Interviewer: How does an antibody grip a surface where carboxylates crowd together beside basic side chains, exposed backbone and nonpolar patches? That is the problem posed by this site on a DUF2513 domain-containing protein from Holdemanella.

The target sequence is: MKLNQDLVRLLLSAVEASPEPVNLASLDFEGFTRLEIDSHCEELFDRGFIKGEVNKYIGSTDYIAFCLTPEGSAFLESLTTKKLRFLKKLINPILHFVRDVLVQHFANKF

The starting Fv is: VH: DVHLQESGPGLVKPSQSLSLTCYVTGYSITNFSYLTWIRQFPGNKLEWMGYIRYRGRTLYNPSLKNRISITRDTSKNQFFLKLNSVTAEDTASYYCAATIRSFFKRTDYWGQGTTLTVSS VL: QIVLTQSPAIMSASPGEKVTLTCSASSTISKYDLYWYQQKPGSSPKLWIYSTSNLASGVPARFSGSGSGTSYSLTISSLEAEDGASYFCHQDYSNLETFGGGTKLEIK

Co-folded model of the target and the binder:
Amino acid sequence: MKLNQDLVRLLLSAVEASPEPVNLASLDFEGFTRLEIDSHCEELFDRGFIKGEVNKYIGSTDYIAFCLTPEGSAFLESLTTKKLRFLKKLINPILHFVRDVLVQHFANKF
Amino acid sequence: DVHLQESGPGLVKPSQSLSLTCYVTGYSITNFSYLTWIRQFPGNKLEWMGYIRYRGRTLYNPSLKNRISITRDTSKNQFFLKLNSVTAEDTASYYCAATIRSFFKRTDYWGQGTTLTVSS
Amino acid sequence: QIVLTQSPAIMSASPGEKVTLTCSASSTISKYDLYWYQQKPGSSPKLWIYSTSNLASGVPARFSGSGSGTSYSLTISSLEAEDGASYFCHQDYSNLETFGGGTKLEIK
Repeated sequence: MKLNQDLVRLLLSAVEASPEPVNLASLDFEGFTRLEIDSHCEELFDRGFIKGEVNKYIGSTDYIAFCLTPEGSAFLESLTTKKLRFLKKLINPILHFVRDVLVQHFANKF
Repeated sequence: DVHLQESGPGLVKPSQSLSLTCYVTGYSITNFSYLTWIRQFPGNKLEWMGYIRYRGRTLYNPSLKNRISITRDTSKNQFFLKLNSVTAEDTASYYCAATIRSFFKRTDYWGQGTTLTVSS
Repeated sequence: QIVLTQSPAIMSASPGEKVTLTCSASSTISKYDLYWYQQKPGSSPKLWIYSTSNLASGVPARFSGSGSGTSYSLTISSLEAEDGASYFCHQDYSNLETFGGGTKLEIK
């Protein structure tokens, strides 16, 4: 399955940020369908990036995330670093005239 | 009632392959969260060998990398361990196990274990 | 690799005593991913406590579990003769799952 890196970063970040178990099935992200989100959740659990439970019902699935695995945390860090480097490339011509606020703002949004 | 039972040769010569079968009754193996092989060495040390998840993805102990294969046959409700190039260090009791994890609860089902000896 | 250390390897106690078994992890693990198994001679390991503090089905209420981070314990509030066994901690927080070396609890 081909993964959308922005969606993966959003999902893993949501797990990392939560002090309590989070149901990824209840999360919505602008620009992504429920089918895309659910298929990514399945793959992230299956690849061993998230520890938790996959609870199957008739017509729906809950993805209860307890935490990221060490592998999941490392993968999230690599995606975050890659995204920051990409954003810096887009913004670097502007930085001569503007402080590094835009890079920080985009990193916080993703 | 869920029941797991290991079956295998009992004795294997060095450099050969170990093949074990886990027979499962009372529940479909596709409905467990994962299906696992564990071994216990003389002296009682337990080692996780690896598992196969409900979608069929496998994950193995790196110490067994390139020697281990875990597979399943859903039509027979069985799953299997193959360990290549065995040595005396592979002498152990081998357990199959199946896990259900849902609703913040975990349930394990273990086989009784089967002893495998690697000897000339 | 996350190493789980259980000390001592052998412990003796009398019926009625409070017993605490310890498990130390080489790095921080999630409390949801720490388990205890009981094993009696001639039998397979049995899940005893899951996610640090939840008793598996059929486990007597005298057992409890606690801990976080790198330090976990299993406590028996009043030891009974049937509690003599080896106890192993186990983690599946990392994708390389590991067991502790076990503590053999002997009833005296």

Designer: Every structure and binding outcome here is computed, with no measured affinities behind it. HC and LC mark the antibody's heavy and light chains, unprefixed residues are the target's, and numbering is sequential along each chain.

Interviewer: LC D33 rests against target K51. Is LC D33->Y predicted to strengthen or weaken binding?

Designer: Predicted to weaken it greatly, with no reliable bound arrangement. The aromatic ring may be too bulky here.

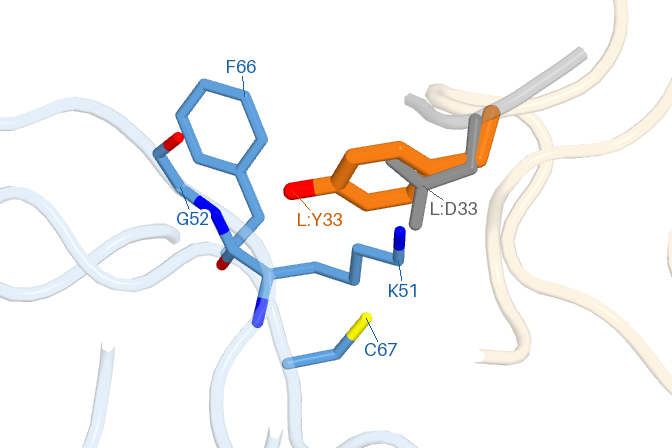
LC D33->Y is shown with the old side chain gray, the new one orange, and target K51, F66 and C67 blue. In every panel, a dashed line is a polar contact in that particular model; only those that persist from model to model count as bonds in the text.

Interviewer: HC R55 forms salt bridges with E42 and E43, while LC N95 hydrogen-bonds to E71 and the G48 backbone. Characterise the outcome of HC R55->Y/LC N95->V.

Designer: Severely impaired predicted binding, and an uncertain pose. Tyrosine lacks the charge and valine the polar amide, so either could be responsible.

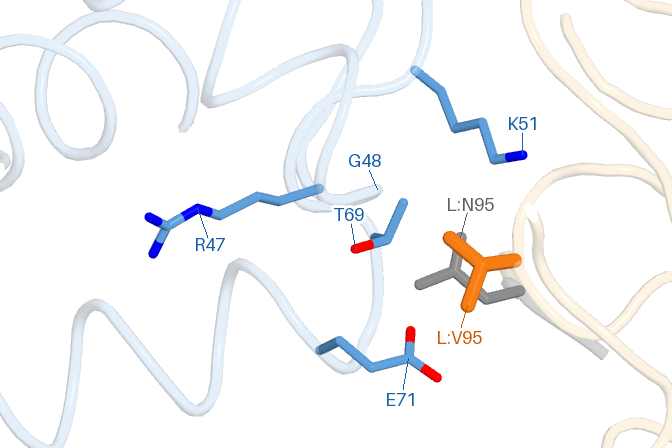
LC N95->V is overlaid on the parent's pose near target G48 and E71.

Interviewer: HC R101 pairs with E53 and lies against F66. Should HC R101->H be avoided?

Designer: Yes, predicted binding drops sharply, and no convincing complex emerges. Histidine, shorter and mostly neutral, probably cannot sustain the salt bridge.

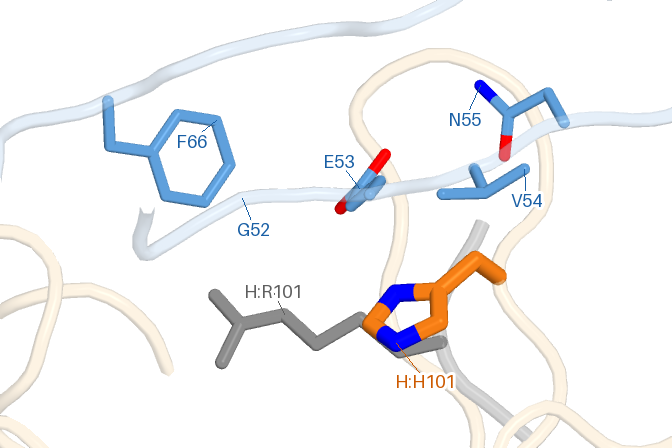
HC R101->H appears beside target E53 and F66.

Interviewer: Were the binder to carry LC N95->D, changing only the amide that meets G48 and E71, how would it fare?

Designer: Likely far worse than the parent sequence, our best so far, with no dependable pose predicted. Aspartate's side chain cannot donate hydrogen bonds and presumably repels E71.

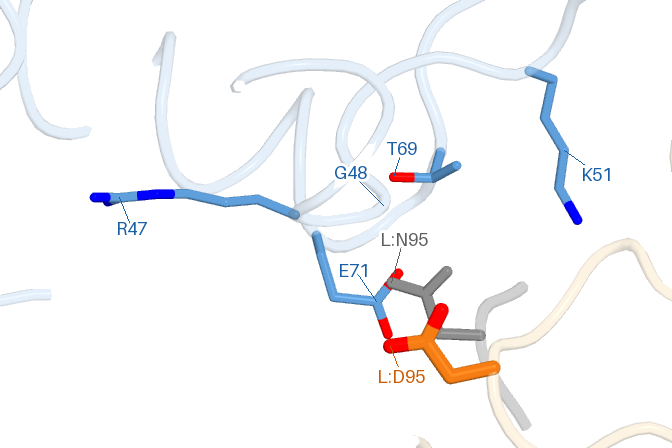
LC N95->D appears beside target G48 and E71.

Interviewer: HC S102 grazes E53 and N55, while HC F103 leans on Y57 and bonds to E53 through its backbone. Does HC S102->N/HC F103->G strengthen or weaken binding?

Designer: It is predicted to weaken it badly, leaving the contacts uncertain. Glycine removes the ring and may loosen the loop, but this round cannot separate the mutations.

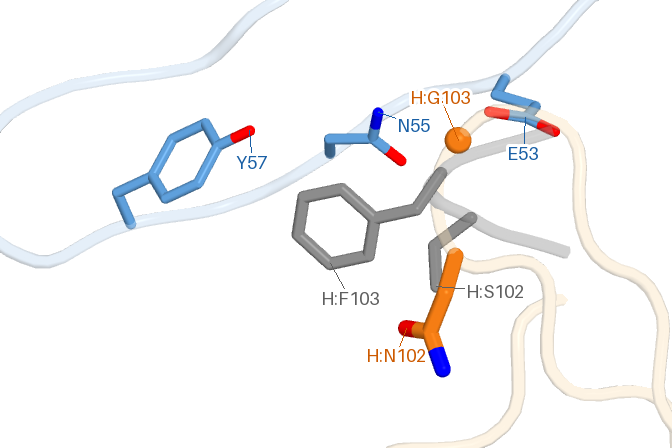
HC S102->N/HC F103->G is overlaid on the parent's pose near target E53, N55 and Y57.

Interviewer: HC R53 makes a salt bridge with D46, and LC N95 meets G48 and E71. Characterise HC R53->K/LC N95->W.

Designer: Heavily impaired binding in the prediction, without a trustworthy pose. Lysine keeps the charge but changes its geometry, and tryptophan may crowd the G48 loop. Either could hurt.

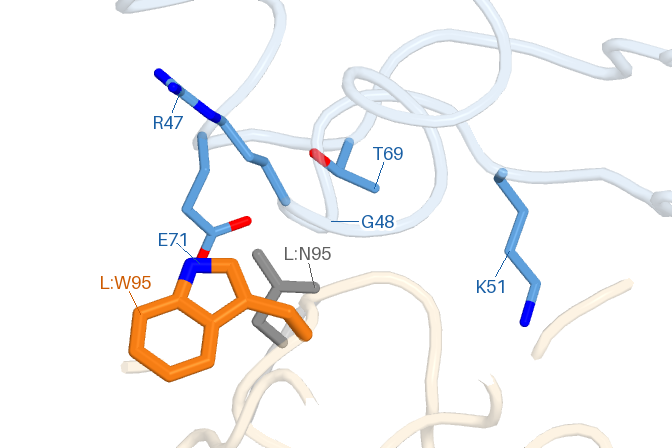
LC N95->W appears with target R47, G48 and E71.

Interviewer: HC R101 pairs with E53, and HC F104 nestles against P21, I64 and F66. Should HC R101->S/HC F104->Y be avoided?

Designer: Yes, computed binding falls steeply and the placement is unclear. I suspect the lost arginine, given the histidine result, though the added tyrosine hydroxyl may also suit that nonpolar patch poorly.

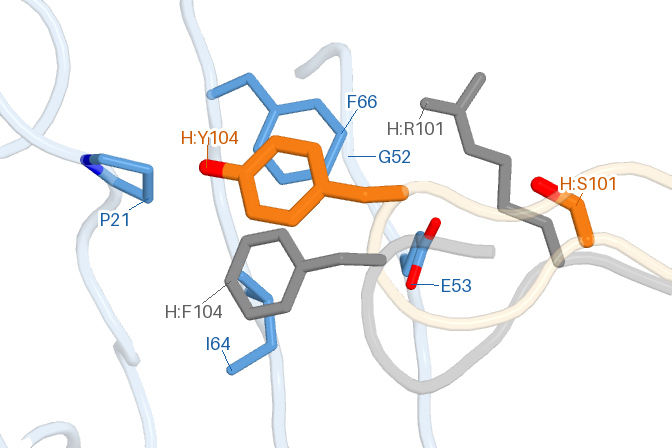
HC R101->S/HC F104->Y appears with target P21, E53, I64 and F66.

Interviewer: HC R53 pairs with D46, while HC Y54 hydrogen-bonds to E42 and touches K56. How would HC R53->N/HC Y54->R fare?

Designer: Likely much worse than the parent sequence, with no credible complex modelled. Shifting the arginine along the loop may abandon D46 and put positive charge near K56.

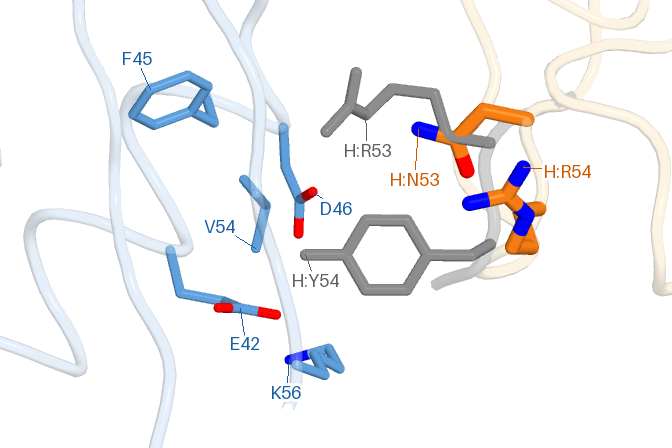
HC R53->N/HC Y54->R appears with target E42, D46 and K56.

Interviewer: HC L59 has no consistent target contact, and HC S102 only brushes E53 and N55. Does HC L59->Y/HC S102->R strengthen or weaken binding?

Designer: It is predicted to strengthen it, so both mutations enter the parent sequence. HC Y59 lies against R47 and hydrogen-bonds to the D46 and R47 backbone, while HC R102 only skims the strand from E53 to Y57. HC R53 gains a bond to the F45 backbone, though HC Y54 loses its packing against K56, and HC R101 against E53. The new bonds may help, as may added positive charge near an acidic surface, but neither mutation is tested alone.

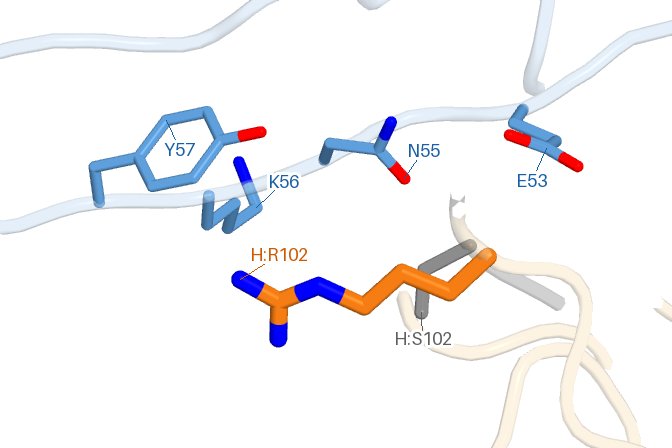
HC S102->R appears beside target E53, N55, K56 and Y57.

Interviewer: LC Y93 now covers C67, T69 and P70. Characterise LC Y93->L.

Designer: Strongly impaired predicted binding. Leucine retains only P70, suggesting that this patch needs a broad ring. Elsewhere, HC R55 loses packing against E42, LC D33 loses it against K51, and HC R101 approaches the like-charged K51.

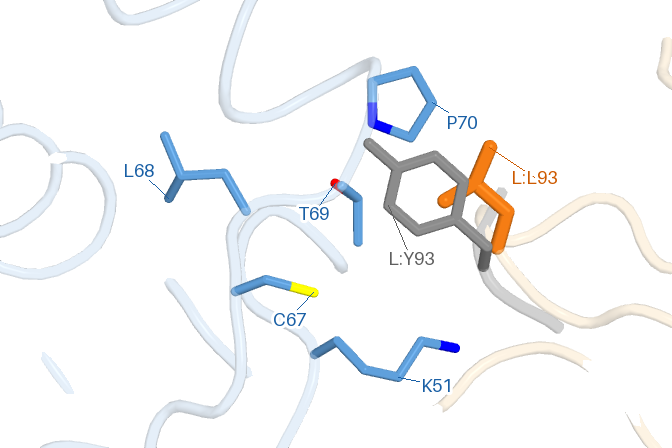
LC Y93->L appears beside target C67, T69 and P70.

Interviewer: In this parent, HC R101 lightly contacts G52, E53, N55 and F66, while HC F104 covers P21, I64 and F66. Should HC R101->H/HC F104->W be avoided?

Designer: Yes, expected binding drops a long way. Histidine still brushes E53, tryptophan keeps phenylalanine's contacts, HC F103 gains contact with N55, and LC D92 pairs with K51. These contacts do not explain the loss, although the same histidine is also harmful alone in the starting design.

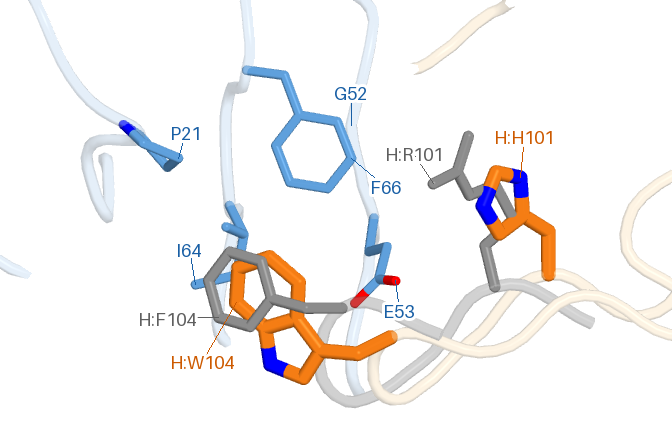
HC R101->H/HC F104->W appears with target P21, E53, I64 and F66.

Interviewer: Besides covering that nonpolar patch, HC F104 bonds to E53 through its backbone. How would HC F104->G fare?

Designer: Likely better, by prediction, and it joins the parent sequence. The ring's packing disappears, but the backbone bond stays. HC R101 settles against F66, and HC Y59 bonds to the G48 backbone, while HC R55 trades packing against E42 for a bond to its backbone. Perhaps removing the ring lets the surrounding loops seat better.

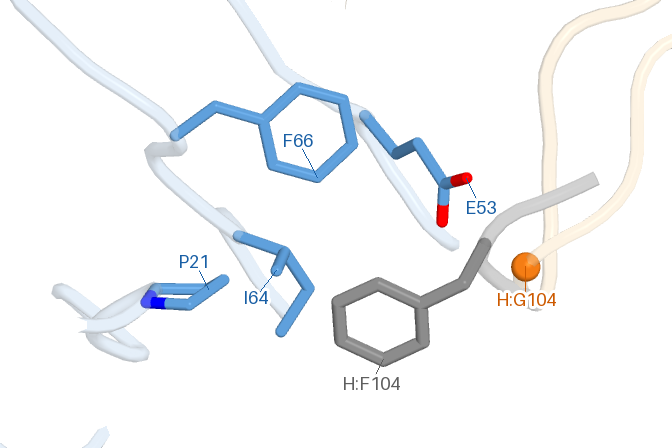
HC F104->G appears with target P21, E53, I64 and F66.

Interviewer: LC S94 touches P70. Does LC S94->A strengthen or weaken binding?

Designer: Neither; predicted binding stays about the same, and the parent keeps serine. Alanine still touches P70, so the hydroxyl seems dispensable. HC R55 loses its bond to the E42 backbone at no evident cost.

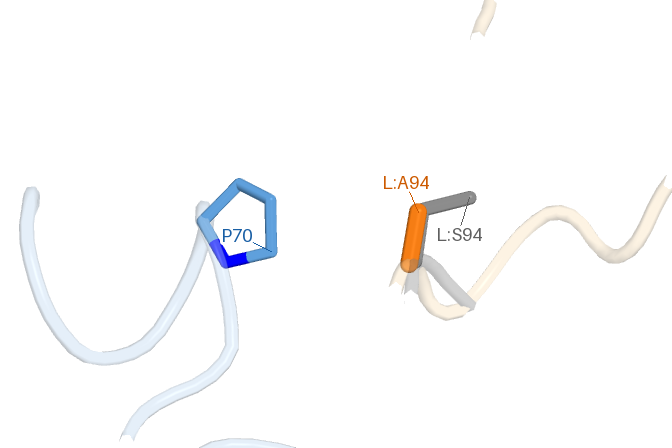
LC S94->A appears beside target P70.

Interviewer: HC F103 now rests on N55 and Y57, its backbone bonding to E53 and N55, and LC Y93 covers C67 and P70. Characterise HC F103->L/LC Y93->D.

Designer: Greatly impaired computed binding, with no settled pose. Lost aromatic packing is a plausible cause. The earlier leucine result points to LC Y93, leaving the share of HC F103 unknown.

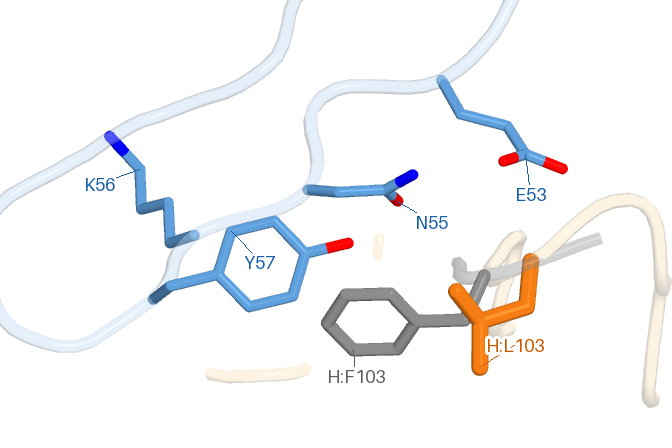
HC F103->L appears beside target E53, N55 and Y57.

Interviewer: HC R57 forms salt bridges with E43 and D46, but sits near the positive R47. Should HC R57->I be avoided?

Designer: Yes, predicted binding plunges. Isoleucine merely touches D46, and HC Y59 loses its bonds to D46 and G48, while HC R55 swaps a hydrogen bond from E42 to D46. The salt bridges apparently outweigh any repulsion from R47.

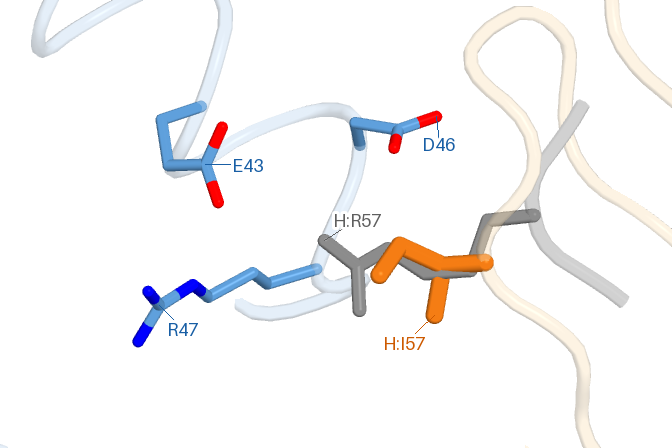
HC R57->I appears beside target E43, D46 and R47.

Interviewer: HC Y59 bonds to the backbone of D46, R47 and G48, and LC D33 rests against K51. How would HC Y59->T/LC D33->L fare?

Designer: Likely far better, according to the prediction, and this becomes the parent sequence. Threonine makes no lasting contact, while leucine reaches both K51 and F66. HC R53 and HC R55 exchange their bonds to the F45 and E42 backbone for packing, and HC R55 moves a salt bridge from E43 to D46.

Leucine may suit F66 and the hydrocarbon stem of K51. Since tyrosine fares so poorly there, shape probably matters beyond removing the charge. Still, neither mutation can be credited alone.

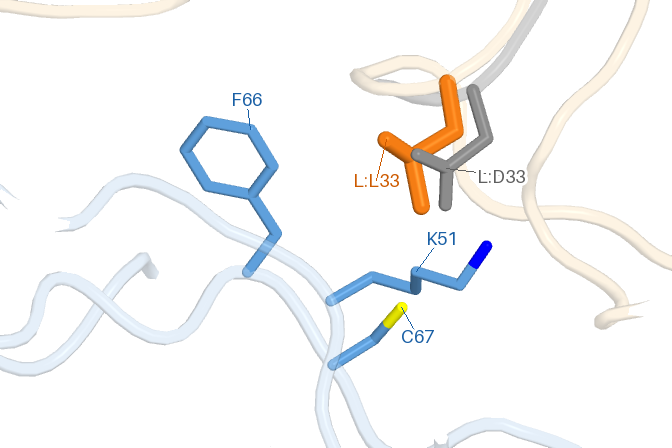
LC D33->L appears beside target K51, F66 and C67.

Interviewer: Which design comes out best overall?

Designer: The one carrying HC L59->T/HC S102->R/HC F104->G/LC D33->L. It is predicted to bind far better than the start, with a confidently modelled interface.

Its sequence is: VH: DVHLQESGPGLVKPSQSLSLTCYVTGYSITNFSYLTWIRQFPGNKLEWMGYIRYRGRTTYNPSLKNRISITRDTSKNQFFLKLNSVTAEDTASYYCAATIRRFGKRTDYWGQGTTLTVSS VL: QIVLTQSPAIMSASPGEKVTLTCSASSTISKYLLYWYQQKPGSSPKLWIYSTSNLASGVPARFSGSGSGTSYSLTISSLEAEDGASYFCHQDYSNLETFGGGTKLEIK

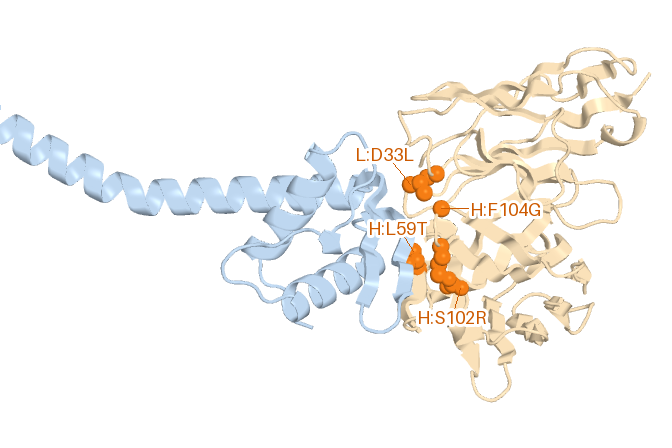
The whole final complex shows the target in pale blue, the binder in pale orange, and side chains changed from the start as orange spheres.

Interviewer: What does this target want from a binder?

Designer: The predictions favor arginines facing its acids: HC R53, HC R55 and HC R57 along the helix bearing E42, E43 and D46, and HC R101 beside E53. Single mutations support HC R57 and HC R101 most directly. They also favor a broad aromatic at LC 93, over C67 and P70, and a neutral amide at LC 95, by G48 and E71.

The best model holds the E53 strand through the backbone of HC F103 and HC G104, with glycine preferred to phenylalanine at the latter. It has leucine at LC 33, threonine at HC 59 and arginine at HC 102, each supported only as part of a pair. Either serine or alanine suits LC 94.

The predictions argue against removing the acid-facing arginines, shrinking LC Y93, putting tyrosine at LC 33, or placing a carboxylate beside E71.